The surface this binder covers on the target, Protein takeout, has two parts: a helical stretch that mixes hydrophobic side chains with threonines and glutamates, and a neighbouring patch of strand and loop rich in leucine, valine and proline. The binder is a 63-residue minibinder that lays two helices across them.

Target sequence: MSRADCYTLTICSLLFAVNIFTDETEASKLPKTWKICKKSDPNMNECLKEAVNMAVHELTQGGNPSLGVLSMDPLRMNTLSIKQGTGPVSINLDFTEIDVIGLKNFEVMNIRTDWKDMDIEGRVKSQLVLDGKYKIDGKVLVLPVTGEGHCRIIFDNIHTKAHKKLKETSKNGKRYYEVTGEEFEFDVDKVHLHFDNLFNGDKTLGDTTNAFINENWKEIFMELKPSISTIFGTLFKEISNRIFSKITVEELSPA

Starting binder: MIKLIKKFLRFMIRQMEEALDKMENTKDPEERIIYAAQLEYYTALFSEGLEMLIEEEEKEKRK

Computed backbone of the complex, before any changes:
Amino acid sequence: MSRADCYTLTICSLLFAVNIFTDETEASKLPKTWKICKKSDPNMNECLKEAVNMAVHELTQGGNPSLGVLSMDPLRMNTLSIKQGTGPVSINLDFTEIDVIGLKNFEVMNIRTDWKDMDIEGRVKSQLVLDGKYKIDGKVLVLPVTGEGHCRIIFDNIHTKAHKKLKETSKNGKRYYEVTGEEFEFDVDKVHLHFDNLFNGDKTLGDTTNAFINENWKEIFMELKPSISTIFGTLFKEISNRIFSKITVEELSPA
Amino acid sequence: MIKLIKKFLRFMIRQMEEALDKMENTKDPEERIIYAAQLEYYTALFSEGLEMLIEEEEKEKRK
């Protein structure tokens, strides 16, 4: 199992837990430098926003050895696949050995909590560059897109809304949160991309294809958003539950 | 979808125009043949995109 893939997809976990561990076996410890927020605090939402921002900033400064968290900027991903078989964008896009750059620009803008309905919503700004290897095959409308090589994709001003639904569970007399649903919505102000070696190096076909995709990135990206959102929603749910299974309700959000 | 198809068609028109300009400005007969092949390729894609637009417009009328 690739550990690097898990780290890049923990943004929602950082929104809610801000707590990271090594080996998933140690039953303890929020770093003492991280802010803890009480459910009874009338300023709970602002507190949590500040706590998550502090934790993310620390984690992008070379990781945190006491939590077993590797450096998250750049973050190496071994694999990532996007497959879409229907609609105006029909492609298989596989990334390998790809660096995610720019997680240090992560900024939580606000957090809302509803402890009666066990509902947490956060809004995040970020800016990322994906740089590494790709393989693509498919079509945008009638335009064939095929190639394998190096790529660089710049996402300028990513705006994310993440919505977690929680419940409490009990294990061995201790209370834990469990994420039962995760919805992930995002939008991007600008995408700029370049795929090397499209059409086995045919410069005219490759340049035309890169130009079309860049000119129409918004419409093309809109078609891929449901697939991307589903992938990240499922993964963030799994990551959240891995973290929440290690930290009790009392430890995360004391009364 | 229709918005993206229309943008594709306009993009193809620009590619066709550029290929034609290159055909007119080159002195090399081999390059001229290459540009002509490119023009033919862009024209075919334009035609396929137009067929797609017609199909999508018919779908919208049925709603």

Every structure and every shift in binding described here comes from computation, with no experiment behind it. Residues numbered up to 63 below are the binder's, and all higher numbers are the target's. Each variant is built on the current lead and compared with it, beginning with the starting binder.

## Positions 5 and 41

Q: What happens with I5L/Y41N, one replacement in each helix?

A: The variant is less likely to bind, by the model. Leu5 touches the target's Leu141 just as Ile5 does, but the short, polar Asn41 loses the tyrosine's packing against Leu205. That loss is the likelier cause, though the pair is tested together.

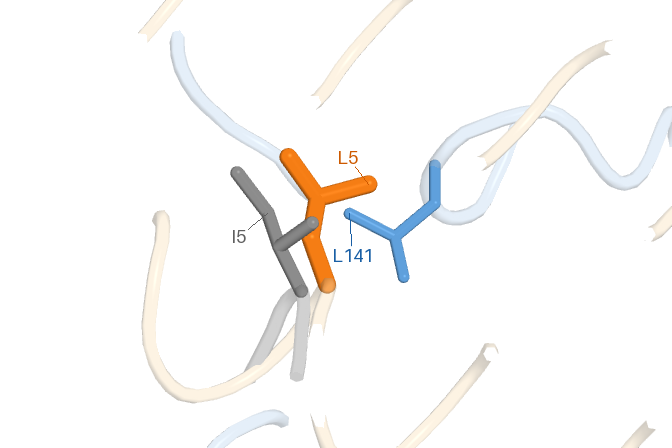
I5L beside Leu141, with the old side chain in gray, the new one in orange and the target in blue. Here and below, any dashes link polar atoms that lie close in one sampled model; the description keeps to bonds found in a majority of the models.

## Position 1

Q: How does M1F fare, placing a ring in the binder's opening loop?

A: The model rates binding less likely. Met1 rests on the target's Pro88, and Phe1 reaches both Pro88 and Leu141, so the contacts do not explain the decline.

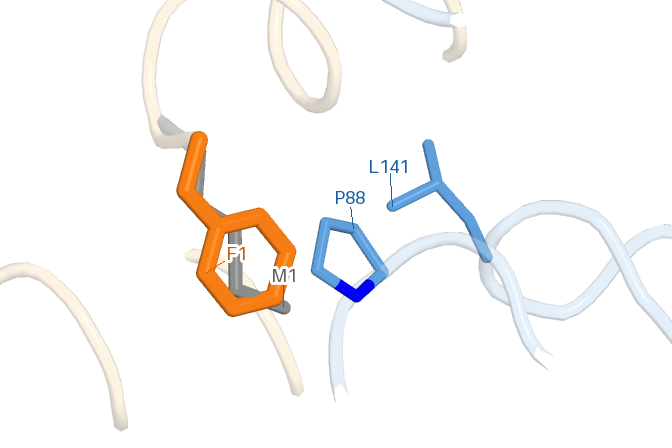
M1F with the target's Pro88 and Leu141.

## Positions 8 and 45

Q: F8L/L45A trims a hydrophobic side chain on each helix. What follows?

A: Predicted binding becomes far less likely. Leu8 keeps the target's Leu141, Leu143 and Phe212 but lets go of Val142, which Ala45 now only grazes. The binder's Lys3 also loses its salt bridge to Glu219. Thinner cover over Val142 may contribute, but neither replacement can be blamed alone.

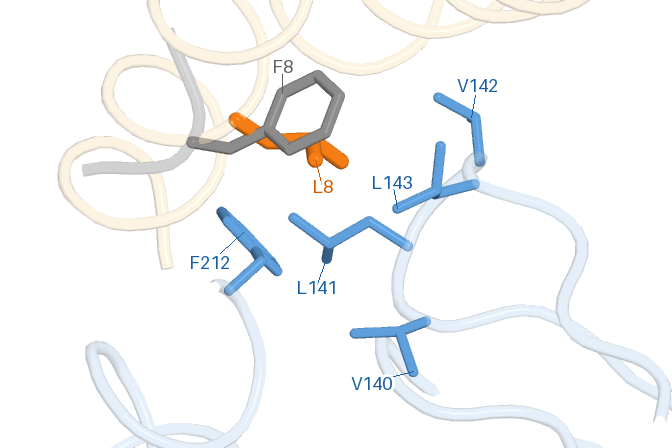
F8L among the target's Val140, Leu141, Val142, Leu143 and Phe212.

## Positions 14 and 49

Q: What about R14N/G49L, which removes a charge from helix 1 and adds bulk to helix 2?

A: This variant is far less likely to bind, by the model, and cannot be placed reliably on the target. In the current lead, Arg14 forms a salt bridge with Glu215 and Gly49 lies just against Val142. A missing charge pair or crowding by leucine could be responsible.

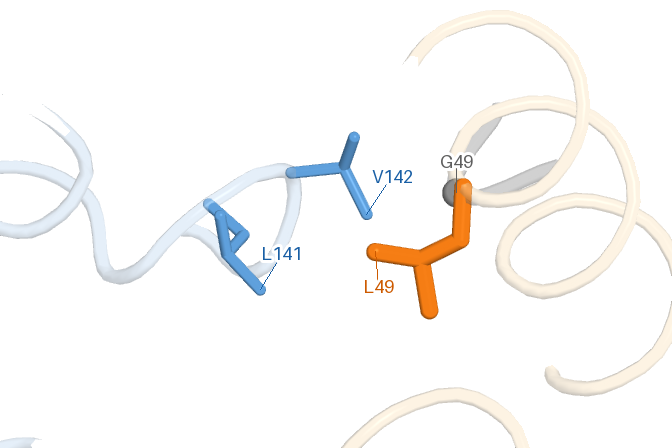
G49L near the target's Leu141 and Val142.

## Positions 4 and 48

Q: Where does L4Q/E48Q, a glutamine on each helix, leave the design?

A: Far less likely to bind, according to the model. Gln48 preserves the contact with the target's Val142. Leu4 packs against Leu141, Asn216 and Glu219, whereas Gln4 keeps only the last and adds Pro88. A polar amide is probably a poor partner for Leu141.

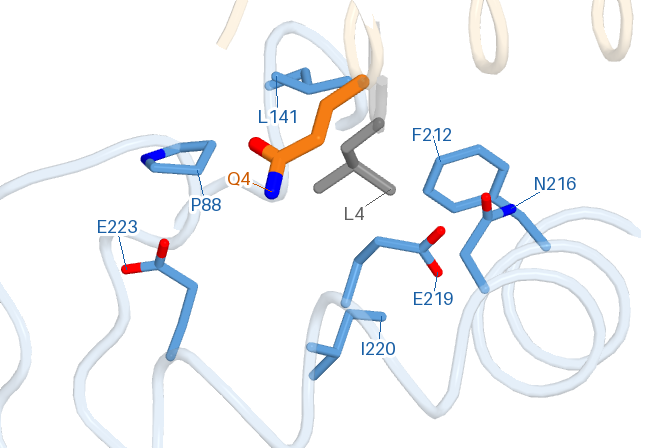
L4Q amid target residues including Pro88, Leu141, Asn216 and Glu219.

## Positions 7 and 14

Q: K7A/R14K alters two basic residues on helix 1. Does it matter?

A: The computed chance of binding falls sharply. Lys14 still pairs with the target's Glu215, but Ala7 gives up the lysine's salt bridge to Glu219 and its packing there and on Asn216. This points to position 7 without isolating it.

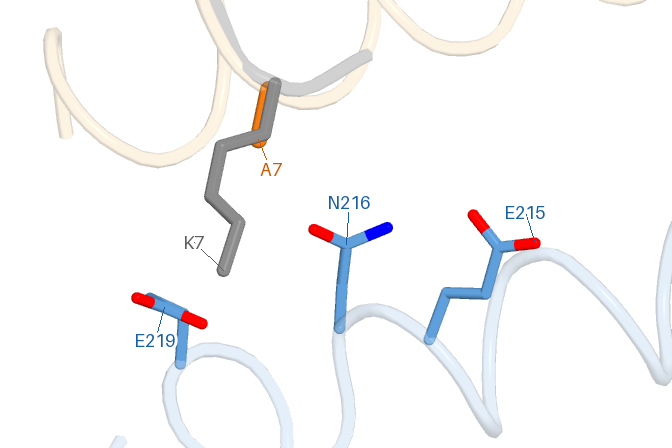
K7A facing the target's Glu215, Asn216 and Glu219.

## Position 4

Q: What does L4A do on its own, early in helix 1?

A: It makes binding far less likely in the model. Ala4 retains the target's Glu219 but loses Leu141 and Asn216, and the binder's Lys3, Ile5 and Lys7 shed contacts too. A substantial side chain here appears to seat this whole end of the helix.

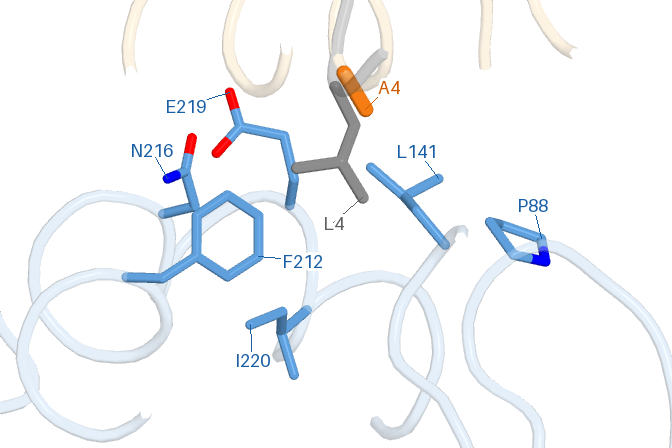
L4A with nearby target residues, among them Leu141, Asn216 and Glu219.

## Positions 11 and 41

Q: Suppose helix 1 trades a ring for a charge while helix 2 gets a larger ring. How does F11R/Y41W do?

A: By the model, it is far less likely to bind, and no dependable arrangement emerges. The current lead's Phe11 lies across the target's Thr208, Ala211, Phe212 and Glu215. Burying arginine there is plausibly costly, although Trp41 may share the blame.

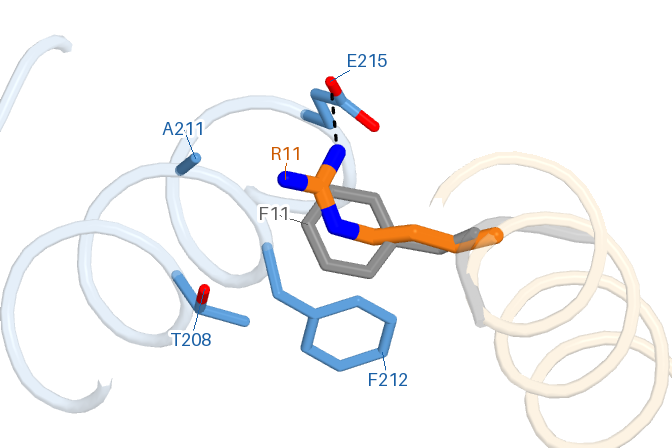
F11R beside the target's Thr208, Ala211, Phe212 and Glu215.

## Positions 11 and 48

Q: And F11V/E48V, with a valine on each helix?

A: Binding is again far less likely, with the model unsure where the binder sits. Valine is hydrophobic but probably too short to span the surface under Phe11. Glu48, which touches the target's Val142, also changes, and both valines may weaken their helices.

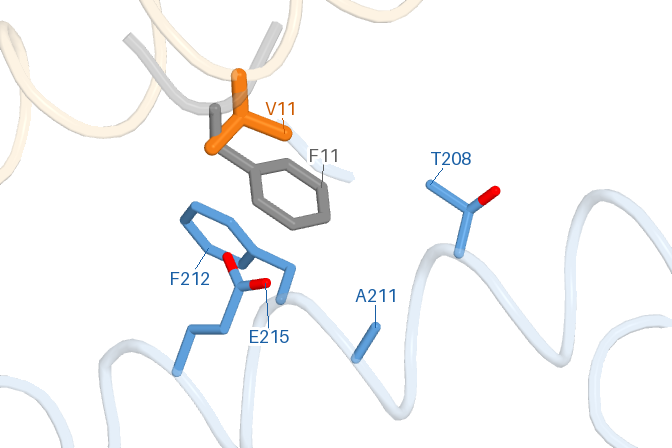
F11V with the target's Thr208, Ala211, Phe212 and Glu215.

## Positions 4 and 42

Q: What comes of L4I/Y42V, which gives each helix a beta-branched residue?

A: The modelled likelihood of binding drops. Ile4 holds the target's Leu141 and Glu219 but loses Asn216. Val42 cannot make the tyrosine's hydrogen bond to Thr208, and the one from the binder's Gln38 to Thr204 also disappears. Either site could account for the result.

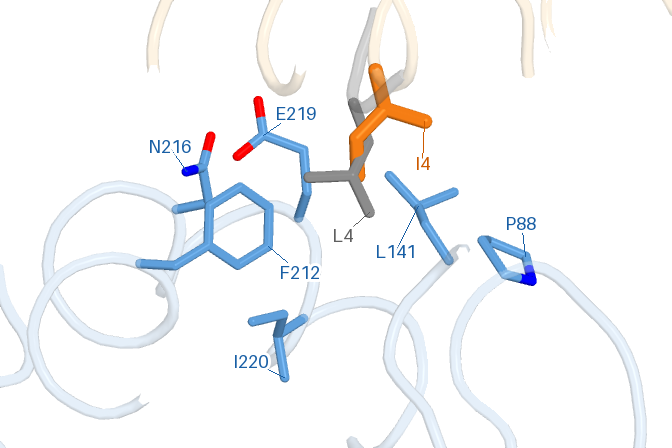
L4I among target residues including Leu141, Asn216 and Glu219.

## Positions 4 and 41

Q: L4R/Y41R adds a positive charge to each helix. Which way does that move the prediction?

A: Toward being less likely to bind. Arg4 forms a salt bridge with the target's Glu219, and Arg41 forms one with Asp202 while leaving Leu205. The binder shifts, however, and its Met1, Lys3 and Ile5 lose contacts. The new charge pairs seem not to repay what they displace.

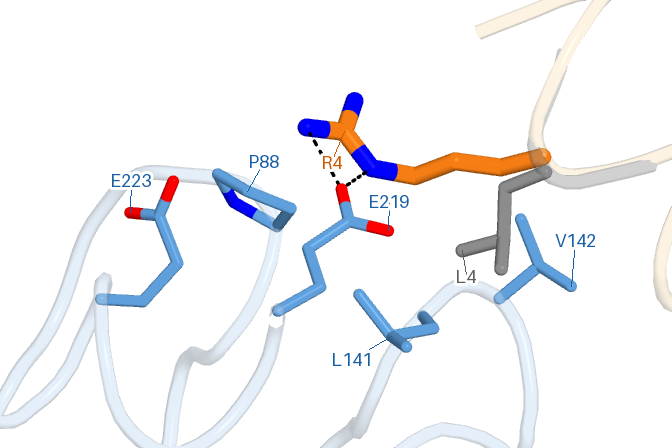
L4R near the target's Pro88, Leu141, Val142, Glu219 and Glu223, with the old binder laid onto the new pose.

## Position 52

Q: What is the effect of M52E, late in helix 2?

A: The model finds this variant less likely to bind. Met52 lies against the target's Leu141, while Glu52 merely brushes Val142. A carboxylate presumably suits this hydrophobic loop less well than methionine does.

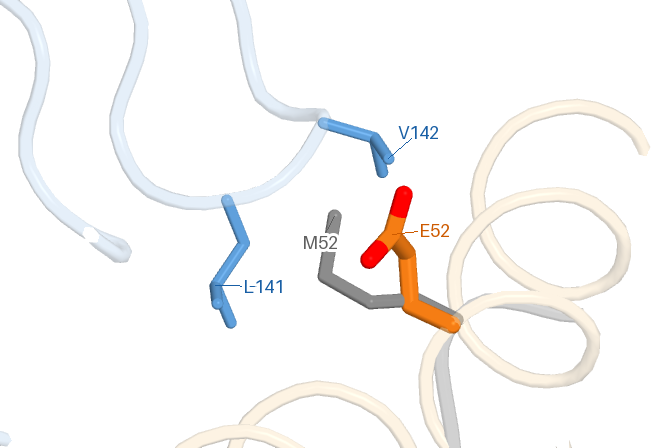
M52E beside the target's Leu141 and Val142.

## Position 12

Q: How does the design respond to M12W, a large ring midway along helix 1?

A: It is more likely to bind, by the model, and becomes the current lead. Met12 has no lasting contact with the target, whereas Trp12 reaches Leu143 and Thr208. The binder's Gln15 also settles against Thr208, although Tyr42 loses its hydrogen bond there. The indole probably fills space that methionine leaves open.

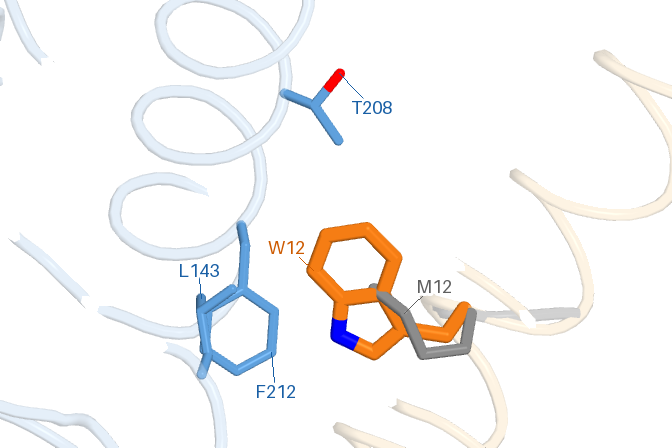
M12W with the target's Leu143, Thr208 and Phe212.

## Positions 4 and 52

Q: With Trp12 in place, what does L4K/M52P bring?

A: A far lower predicted chance of binding, and no trustworthy placement. Leu4 and Met52 both cover the target's Leu141 in the current lead. Lysine brings charge to that spot and proline can disrupt helix 2, so either may be at fault.

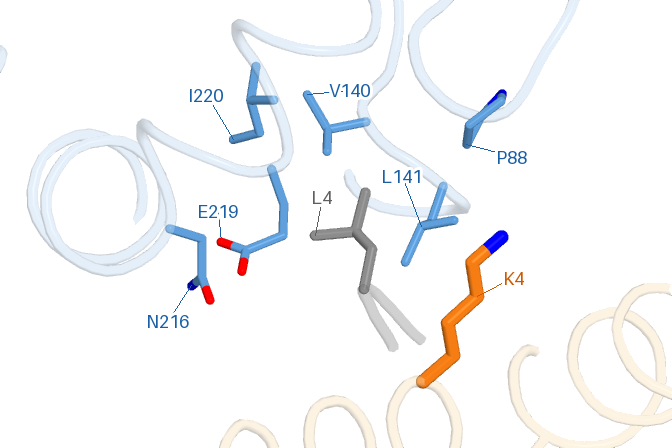
L4K laid onto the earlier design's pose, near target residues including Leu141 and Glu219.

## Positions 4 and 42 again

Q: What if L4W/Y42W puts a tryptophan on each helix?

A: Binding becomes more likely in the model, and both replacements join the current lead. Trp4 keeps the target's Leu141 and Glu219, adds Pro88, Val89, Val140 and Ile220, and hydrogen-bonds to Asn216. Trp42 lies on Thr204, Leu205 and Thr208, where tyrosine makes only glancing contact. Broader packing at either site or both may outweigh losses such as the salt bridge from the binder's Lys3.

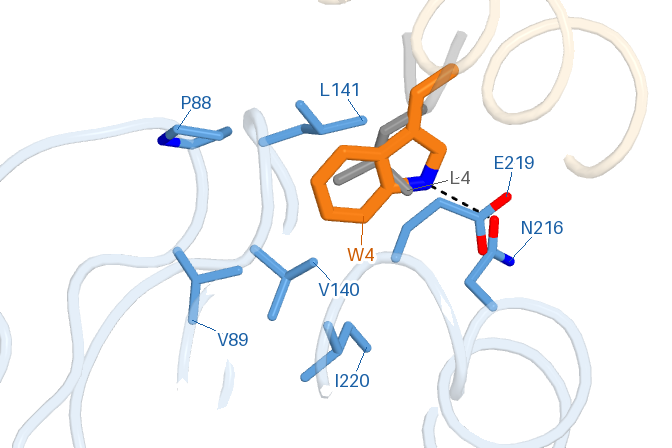
L4W among the target's Pro88, Val89, Val140, Leu141, Asn216, Glu219 and Ile220.

## Position 28

Q: How does D28S fare, in the loop between the binder's helices?

A: The variant is about as likely to bind as before, by the model, and is not carried forward. Neither aspartate nor serine steadily touches the target, which fits the outcome.

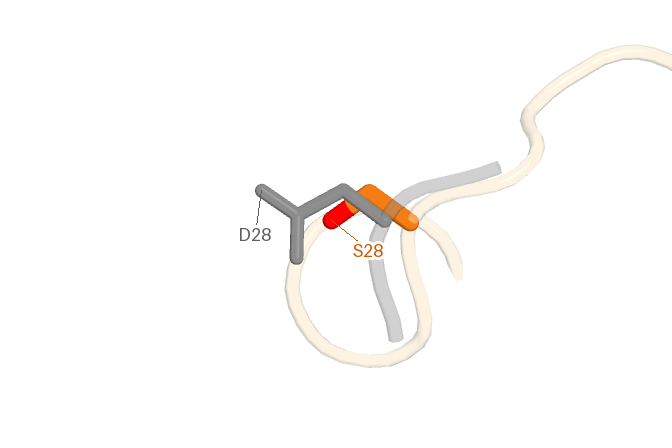
D28S, with no target residue close enough to draw.

## Positions 17 and 45

Q: E17Q/L45F neutralizes a charge on helix 1 and adds a ring to helix 2. What results?

A: The model makes it less likely to bind. Position 17 stays clear of the target either way, and Phe45 keeps the leucine's contact with Leu143 while adding Pro144. These contacts offer no clear reason for the setback.

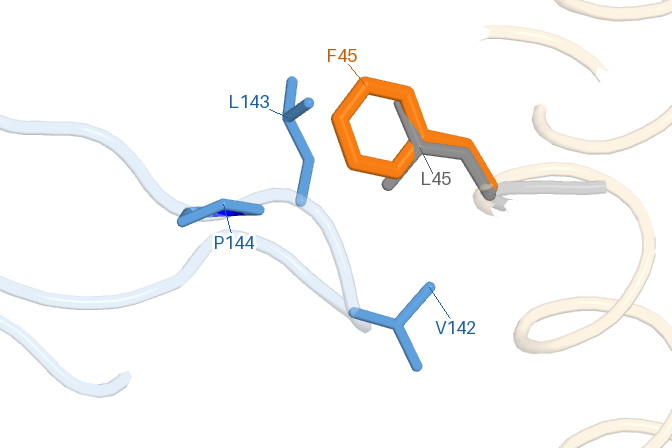
L45F beside the target's Val142, Leu143 and Pro144.

## Positions 8 and 15

Q: What about F8T/Q15K, which removes a ring from helix 1 and adds a charge?

A: This variant is more likely to bind, by the model, and takes over as the current lead. Thr8 keeps the target's Leu141 and Phe212 but releases Val142 and Leu143. Lys15 packs against Thr208 as glutamine does and adds a hydrogen bond. Meanwhile the binder's Trp12 trades Thr208 for Phe212, and Leu45 trades Leu143 for Val142. Trp12 may make a smaller residue at position 8 affordable, but the credit cannot be divided between the replacements.

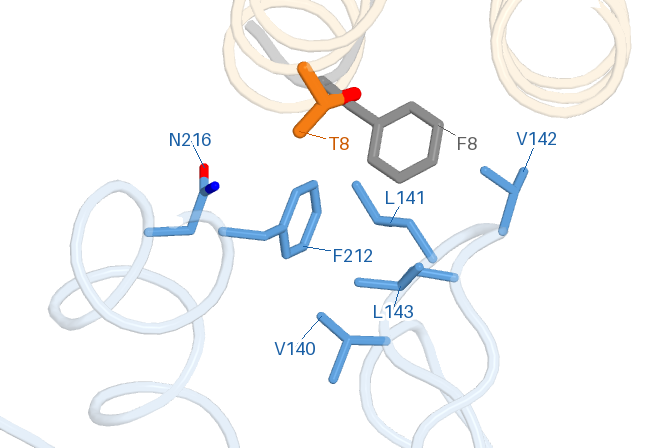
F8T among target residues including Leu141, Val142, Leu143 and Phe212.

## What the target asks of a binder

The best design overall carries L4W/F8T/M12W/Q15K/Y42W. By the model, it is far more likely to bind than the starting binder, and its interface is predicted with confidence.

Final sequence: MIKWIKKTLRFWIRKMEEALDKMENTKDPEERIIYAAQLEYWTALFSEGLEMLIEEEEKEKRK

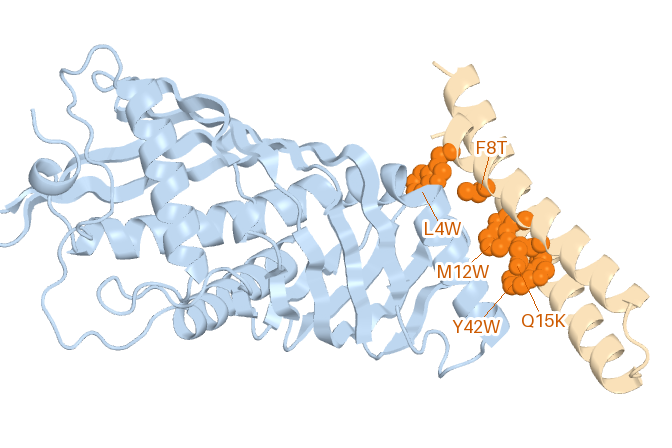
The whole final complex, with the target in pale blue, the binder in pale orange and the side chains that differ from the start as orange spheres.

The predictions favor large aromatic side chains along helix 1. Tryptophan at position 4 spans the target's Pro88, Leu141 and Ile220, phenylalanine at 11 covers the helix around Ala211, and tryptophan at 12 meets Leu143 and Phe212. Only M12W shows its benefit as a lone replacement. In this setting, position 8 can be as small as threonine, at least alongside Lys15 and its hydrogen bond to Thr208. Basic residues at 7 and 14 complement the target's Glu219 and Glu215.

On helix 2, the favored design has Gln38 hydrogen-bonded to the target's Thr204, aromatics at 41 and 42 over Leu205, and Leu45 and Met52 against the loop at Leu141 and Val142.

The predictions argue most directly against alanine at 4, phenylalanine at 1 and glutamate at 52. Paired replacements also cast doubt on polar or charged residues at 4, losing the ring at 11 or 41, removing the charge at 7 or 14, resizing Leu45, bulk at 49 and proline in helix 2. Extra contacts alone do not ensure a better prediction.